The target is a bacterial MaoC family dehydratase. Its site combines a helical surface, carrying both hydrophobic and charged side chains, with adjoining loops and strands. The binder is a 63-residue minibinder that meets this site mainly through two helices. All structures and binding effects described here are computed predictions, and none has been measured.

Target sequence: MVEFDRSVLGKESAPVTYEVEKGAIRKFAEAIGDPNPIYYDEEAAKKAGLKGIIAPPTFFCTFLPRELPDLKMEFGRVRLNGGNEYEYFHPIHPGDRITVTAKYTDVTEKTGRTGKMVFIITEVTYTNQEGTVVAKARNTGIRRE

Starting binder sequence: MSEEDIENFAAAAVKQMKDNGYREISDSQVQALYEFFEEKGFEVSYETLKKELEELMKELLKQ

Predicted complex (target, then binder):
């Protein structure tokens, strides 16, 4: 078994809070080329059944968590990004305040054709000013020699 | 911003751009995203951001 500091599993990063700004939503939506009026126009958003302008789901990628506690894992000269998966529970609007925390939830070792691989799962939680979890992300990190 | 942060962002953003009909990443799109992160107080390399976005678009179009 690869050695690491197991006491950091489940330990949350220090929280950080971002304000959702209308101008930031507009700039982001324009940059990714999404013309959907719900990102730009309050009346269009309301006509679509929303409370107002929302951020596009991809906007959550811009809410970066603070640094996680060190796993102290020396194994894994090669570090690969195994991907990011999102669950969206509620839209977010201009004026919302989003608090981001992250934690390591799992470390799994597997041996394959090319040797030992370690999978490190990070869970990121996005919580609004009312204490509601609006989204979660799960990142998979991969380490090998 | 770490290299991993940029990669995660690029994966989501490029997929959305492709779904919106883009086949390449323009310099103006890279500049707009660079300025977005800079205004939020993140340090990001323009060249790294550009490289990641362009490489991922090429990868997605091969599929």
């Amino acid at each position: 078994m690869v050695e690491f500091d197991r006491s950091v599993l489940g330990k949350e990063s220090a929280p950080v809070t971002y304000e959702v700004e209308k101008g930031a939503i507009r700039k982001f939506a324009e940059a990714i080329g999404d013309p959907n009026p719900i990102y730009y126009d309050e009346e269009a958003a309301k006509k679509a059944g929303l409370k107002g302008i929302i951020a596009p789901p991809t906007f959550f990628c811009t809410f970066l968590p603070r640094e996680l506690p060190d796993l102290k894992m020396e194994f894994g000269r090669v570090r690969l990004n195994g991907g990011n998966e999102y669950e969206y529970f509620h839209p977010i609007h201009p004026g919302d305040r989003i608090t981001v925390t992250a934690k390591y939830t799992d470390v799994t070792e597997k041996t394959g054709r090319t040797g030992k691989m370690v999978f490190i799962i990070t869970e990121v939680t996005y919580t609004n000013q009312e204490g509601t979890v609006v989204a979660k992300a799960r990142n998979t990190g991969i380490r090998r020699e | 911003m770490s290299e991993e942060d940029i990669e995660n962002f690029a994966a989501a953003a490029v997929k959305q751009m492709k779904d919106n009909g883009y086949r390449e990443i323009s310099d103006s799109q890279v500049q707009a995203l660079y300025e977005f992160f800079e205004e939020k107080g993140f340090e990001v390399s323009y060249e790294t951001l550009k490289k990641e976005l362009e490489e991922l678009m090429k990868e997605l179009l091969k599929q």

In the starting model, the binder's first helix makes hydrogen bonds from Glu7 and Asn8 to target Asn81, and lays Phe9 against target Phe28 and Cys61. Its second helix sets Leu33, Phe36 and Phe37 on the target's helices. Each variant is made from, and compared with, the parent, meaning the best design so far. Mutations are always in the binder.

The first variant changes Glu7 to Val, Gln29 to Val and Leu33 to Ile, and computed binding goes down sharply. In the parent, Glu7 bonds to target Asn81, Gln29 grazes target Ala31 and Ile32, and Leu33 rests on target Phe28 and Ala31. The variant cannot be placed reliably, so its contacts are unknown. All three new residues are beta-branched, which generally suits helices poorly and may contribute.

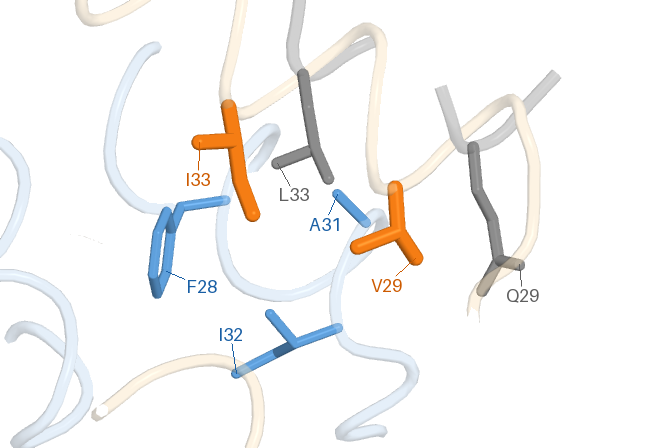
Leu33 to Ile and Gln29 to Val beside target Phe28, Ala31 and Ile32, with old side chains gray, new ones orange and target residues blue. Throughout, dashed lines are the polar contacts of just the one model drawn; only those that persist from model to model count as bonds in the text.

With Glu4 to Ala, Asn8 to Phe and Leu33 to Phe, the modelled interface improves, and this variant becomes the parent. Position 8 gives up its hydrogen bond to target Asn81, but its ring lies against Asn84 and Ala137 on the target's strands and its backbone bonds to Tyr86. Phe33 adds target Ile32 to the leucine's contacts, while Ala4 loses only glancing ones. Broader hydrophobic packing is a plausible cause, though no single mutation can take the credit.

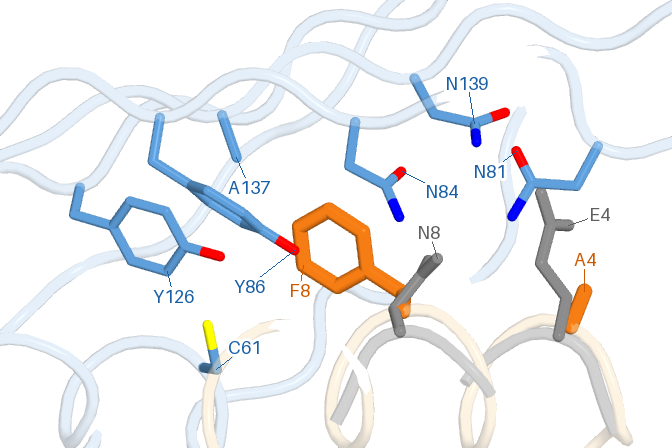
Asn8 to Phe and Glu4 to Ala, with target Asn81, Asn84, Tyr86, Ala137 and Asn139.

Changing Glu7 to Leu, Phe33 to Leu and Phe37 to Arg sends computed binding far down. Leu7 cannot keep the hydrogen bond to target Asn81, and Leu33 retains only target Ala31. Phe37 had covered target Thr62 and Leu64, where arginine finds no lasting contact. A charged side chain is probably a poor substitute on that largely nonpolar patch, but the losses cannot be separated.

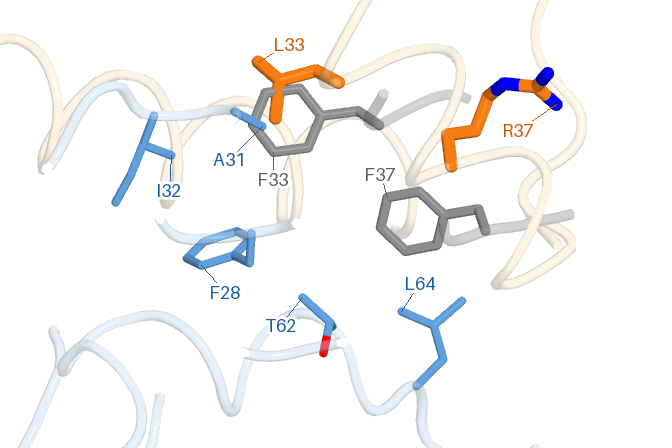
Phe33 to Leu and Phe37 to Arg, with target Phe28, Ala31, Ile32, Thr62 and Leu64.

The modelled interface deteriorates greatly with Glu7 to Tyr, Ala11 to Lys and Glu39 to Phe. The parent's glutamates supply a hydrogen bond to target Asn81 and a salt bridge to target Lys27, and Ala11 just reaches target Asn84 and Tyr86. No dependable complex emerges for the variant. Lost polar pairings or crowding against the strands could be responsible.

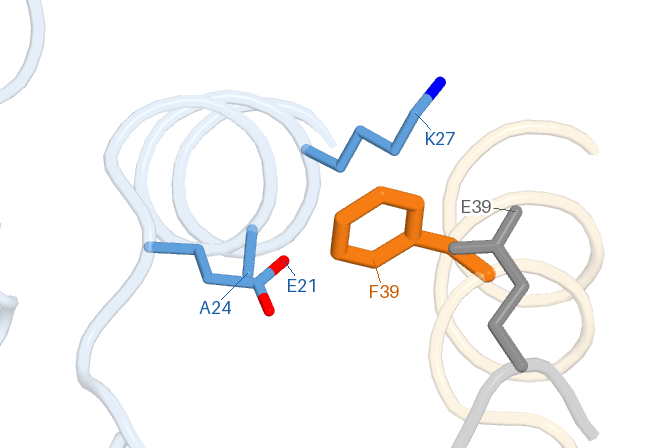
Glu39 to Phe near target Glu21, Ala24 and Lys27.

Phe36 to Tyr, made alone, brings computed binding down. This second-helix ring still sits among target Ala24, Phe59 and Thr62, and it gains a hydrogen bond to Thr62. Elsewhere, binder Ala32 picks up target Ala31, while binder Phe9 loses target Cys61. A buried hydroxyl has to shed its water, and the new bond may not repay that cost in a mostly hydrophobic pocket. Phe36 stays.

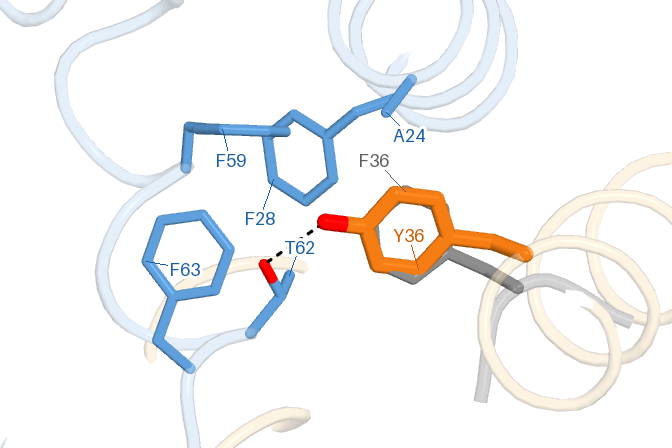
Phe36 to Tyr among target Ala24, Phe28, Phe59, Thr62 and Phe63.

Lys18 to Ile with Phe42 to Leu improves the modelled interface, and both are carried forward. Position 18, in the first helix, has no lasting target contact before or after, and loop position 42 lets go of target Tyr18 and Leu64. These local contacts do not explain the gain. It may be indirect: binder Phe8 now reaches target Arg138, and binder Phe9 moves from target Cys61 and Thr62 to Leu64 and Pro65.

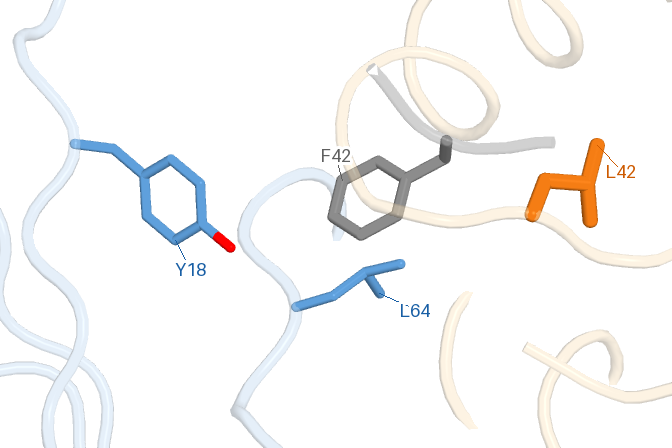
Phe42 to Leu beside target Tyr18 and Leu64.

Computed binding goes down steeply on changing Ala12 to Arg and Gln16 to Ile. In the parent's first helix, Ala12 fits against target Thr58 and Tyr86, and Gln16 leans on target Ile32. The variant's placement is too uncertain to give contacts. A long, charged arginine may be hard to house where a methyl group sat, although the isoleucine could also matter.

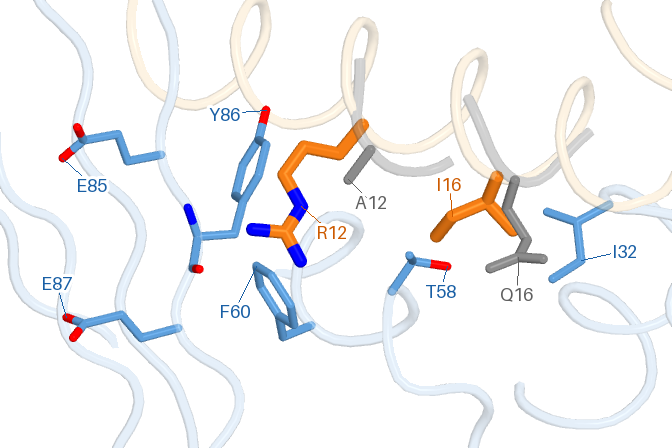
Ala12 to Arg and Gln16 to Ile, overlaid on the parent's pose, with target Ile32, Thr58, Phe60 and Tyr86.

Combining Ala13 to Ile, Phe36 to Tyr and Phe37 to Leu makes the modelled interface deteriorate badly. Ile13 extends from target Phe28 to Ile32 and Cys61, but Tyr36 loses target Lys27, and Leu37 leaves target Leu64 and only brushes Thr62. Binder Phe8 also slips from target Val124, Arg138 and Asn139 toward Cys61 and Tyr86. Bulk at position 13 may displace the first helix, and Tyr36 has already been unfavorable alone.

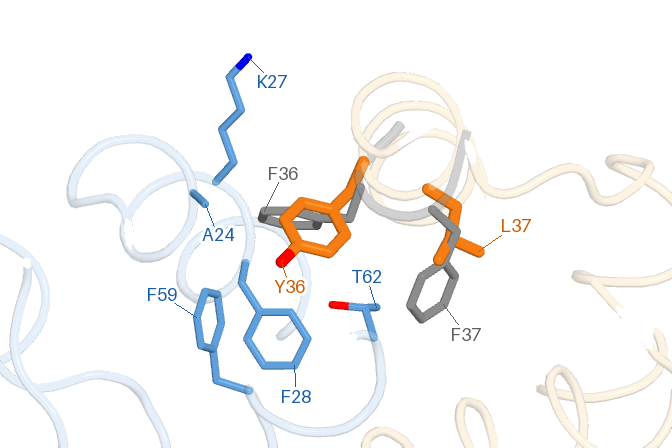
Phe36 to Tyr and Phe37 to Leu, with the parent overlaid on the new pose, near target Ala24, Lys27, Phe28, Phe59 and Thr62.

For Phe8 to Ser with Phe37 to Gln, computed binding is far lower. The parent's Phe8 spans target Asn84, Val124, Ala137, Arg138 and Asn139, while Phe37 covers target Leu64. The variant has no credible bound arrangement. Exchanging a ring on each helix for a smaller polar group presumably removes much of the buried surface.

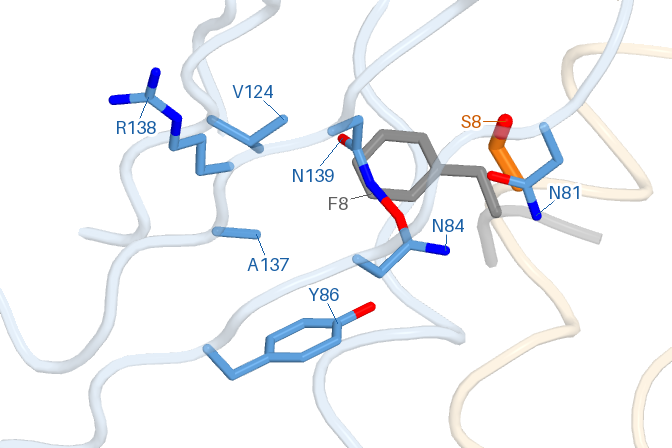
Phe8 to Ser against target Asn84, Tyr86, Val124, Ala137, Arg138 and Asn139.

Gln16 to Glu, made alone, raises computed binding and enters the parent. The glutamate keeps the contact with target Ile32 and adds both packing and a hydrogen bond at target Thr58. Binder Phe33 also picks up target Phe28, while binder Glu7 loses its bond to target Asn81. A carboxylate is a good acceptor for a threonine hydroxyl, and the gains seem to outweigh the like charge of nearby target Asp34.

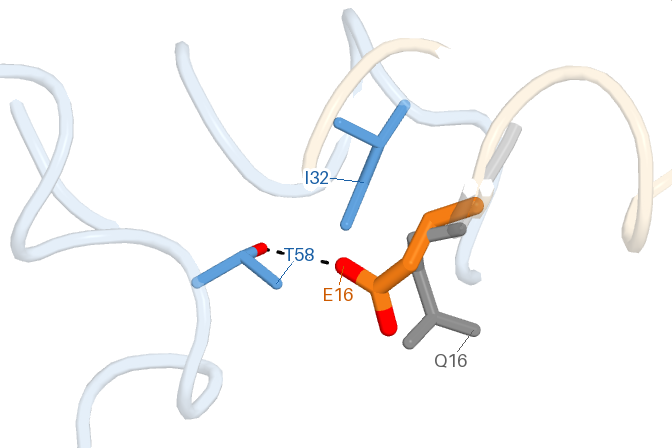
Gln16 to Glu beside target Ile32 and Thr58.

With Phe33 to Leu, Tyr34 to Leu and Glu35 to Asp, all in the second helix, the modelled interface improves, and all three are kept. The shorter Asp35 preserves the salt bridge to target Lys27 and now also lies against that side chain. Leu33 gives up target Phe28, position 34 has no lasting contact either way, and binder Phe36 gains target Phe59. The helix may seat more closely, and evidently needs no ring at position 33.

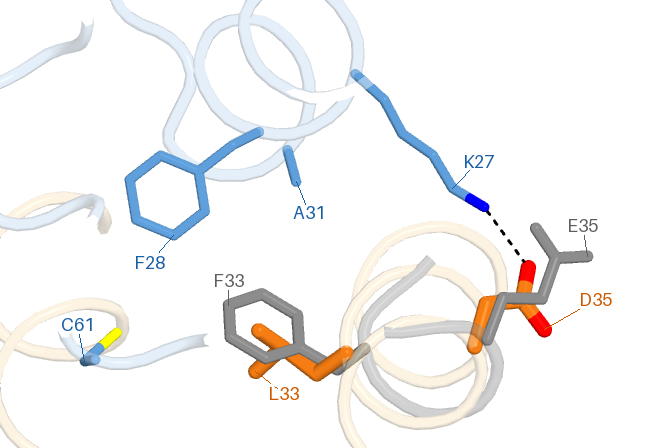
Glu35 to Asp and Phe33 to Leu, with target Lys27, Phe28, Ala31 and Cys61.

Phe8 to Val, Phe9 to Ile and Ala13 to Phe together drive computed binding down heavily. In the parent, Phe8 covers the target's strands, Phe9 rests on target Leu64 and Pro65, and Ala13 meets target Phe28. No trustworthy placement is found for the variant. All three positions remain hydrophobic, which suggests that size and shape matter along this face.

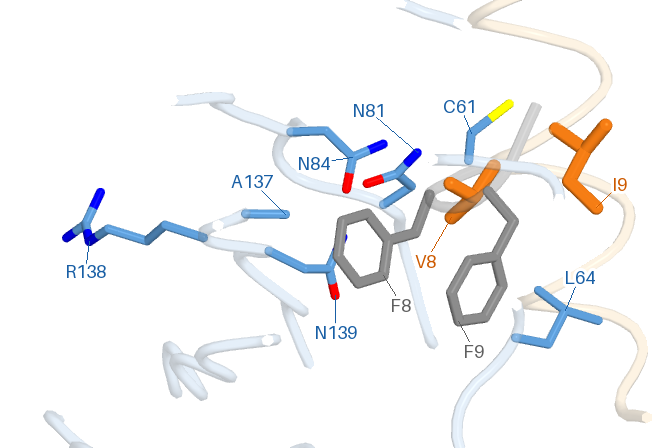
Phe8 to Val and Phe9 to Ile, with target Cys61, Leu64, Asn84, Ala137 and Arg138.

A variant carrying Glu7 to Arg, Ala11 to His and Lys40 to Leu shows a large deterioration of the modelled interface. Glu7 and Ala11 only skim the target's strands, whereas Lys40 lies along target Tyr18, Phe63 and Leu64 and bonds to the backbone of Thr62. A leucine side chain cannot make that bond. This loss or crowding at the strands may be the cause, but the variant's contacts are unresolved.

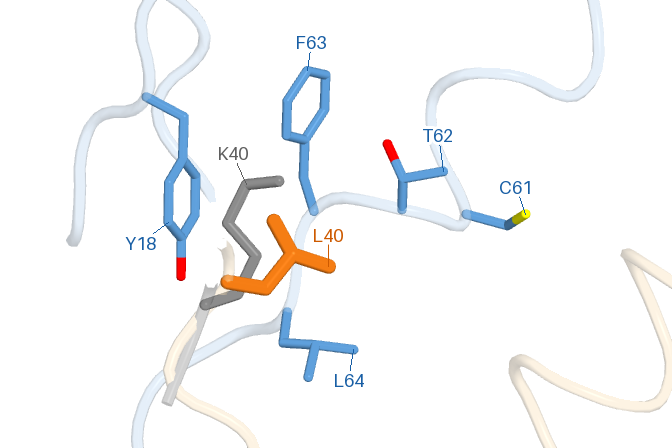
Lys40 to Leu, overlaid on the parent's pose, with target Tyr18, Thr62, Phe63 and Leu64.

Ala11 to Val, Tyr22 to Lys and Ala32 to Gly take computed binding down a long way. The original residues make only light contact: Ala11 with target Asn84 and Tyr86, loop residue Tyr22 with target Ile32 and Gly33, and Ala32 with target Lys27 and Ala31. These contacts explain little, and the variant has no reliable pose. Glycine and valine may weaken the helices.

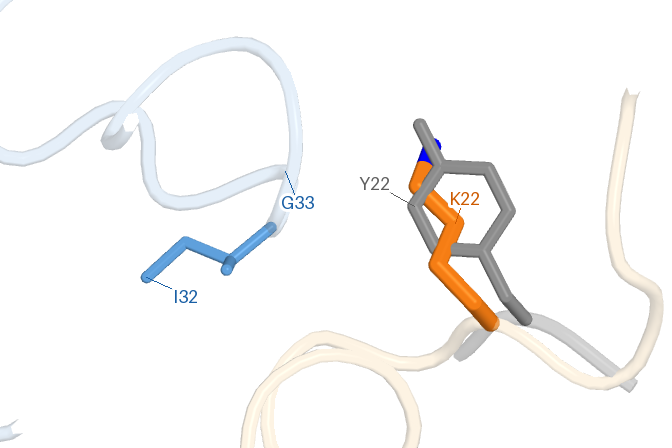
Tyr22 to Lys, overlaid on the parent's pose, beside target Ile32 and Gly33.

With Gln29 to Met alone, the modelled interface deteriorates severely. In this parent, the second-helix glutamine makes a hydrogen bond to the backbone of target Ala31. Methionine is similar in length but lacks the amide, and the variant cannot be positioned with confidence. The polar group therefore seems important, which also fits the poor showing of the earlier variant containing Val29.

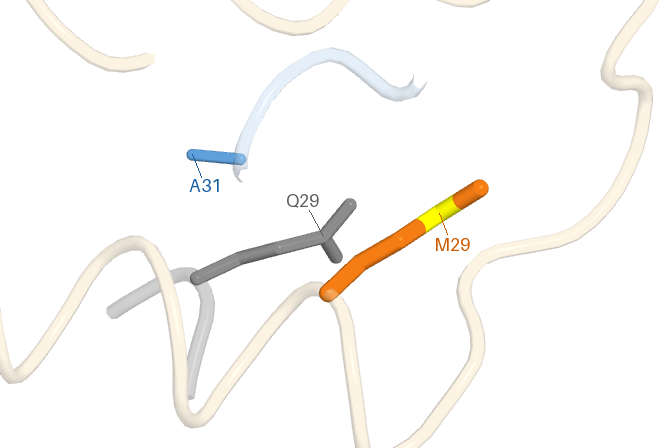
Gln29 to Met next to target Ala31.

Ala12 to Ile with Phe36 to Leu leaves computed binding about level, and the parent is retained. Ile12 keeps target Thr58 and trades Tyr86 for Phe60 and Cys61, while Leu36 holds the ring's contacts except target Phe59. The binder shifts, taking its Phe8 off target Val124, Arg138 and Asn139 and onto Cys61, and bringing its Phe9 to target Phe28. The new packing appears to offset what is lost.

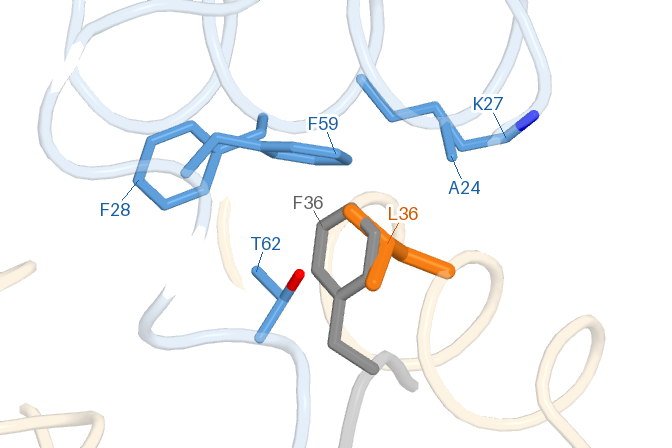
Phe36 to Leu among target Ala24, Lys27, Phe28, Phe59 and Thr62.

The best design overall carries Glu4 to Ala, Asn8 to Phe, Gln16 to Glu, Lys18 to Ile, Tyr34 to Leu, Glu35 to Asp and Phe42 to Leu, with position 33 back at its original leucine. Its computed binding is far above that of the starting design, and its interface is predicted with confidence.

Final binder sequence: MSEADIEFFAAAAVKEMIDNGYREISDSQVQALLDFFEEKGLEVSYETLKKELEELMKELLKQ

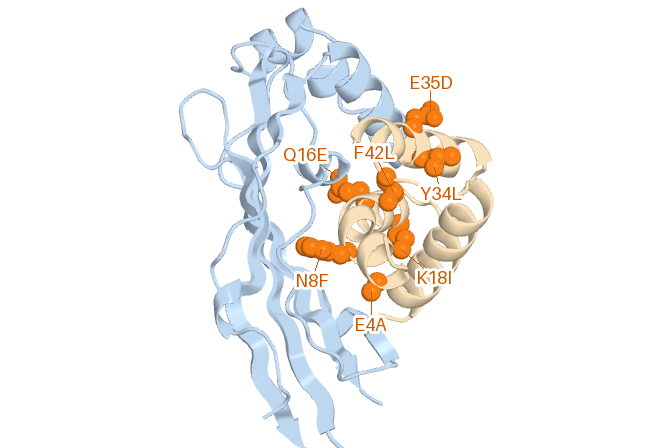
The whole final complex, with the target pale blue, the binder pale orange and side chains that differ from the start as orange spheres.

Against this target, the predictions favor two helices with aromatic anchors and polar contacts around them. On the first helix, Phe8 covers the target's strands around Asn84, Val124 and Ala137, and Phe9 covers target Leu64 and Pro65. Alanine suits binder positions 12 and 13, although Ile12 is tolerated alongside Leu36 in a shifted pose. Glutamate is preferred to glutamine at position 16, beside target Ile32 and Thr58.

On the second helix, the predictions favor a nonpolar side chain at position 36, with phenylalanine ahead of tyrosine in the pocket formed by target Ala24, Phe28, Phe59 and Thr62. Binder Phe37 adds packing against target Leu64. Around these rings, Asp35 pairs with target Lys27, while Gln29 and Lys40 offer hydrogen bonds to the target's backbone.

The clearest things to avoid are methionine in place of Gln29 and a hydroxyl on Phe36, since each lowers computed binding alone. Variants that replace the rings at 8, 9 or 37, enlarge Ala11 or Ala13, put arginine at 12 or replace Glu7 or Lys40 also fare much worse in the models, though always with other mutations present.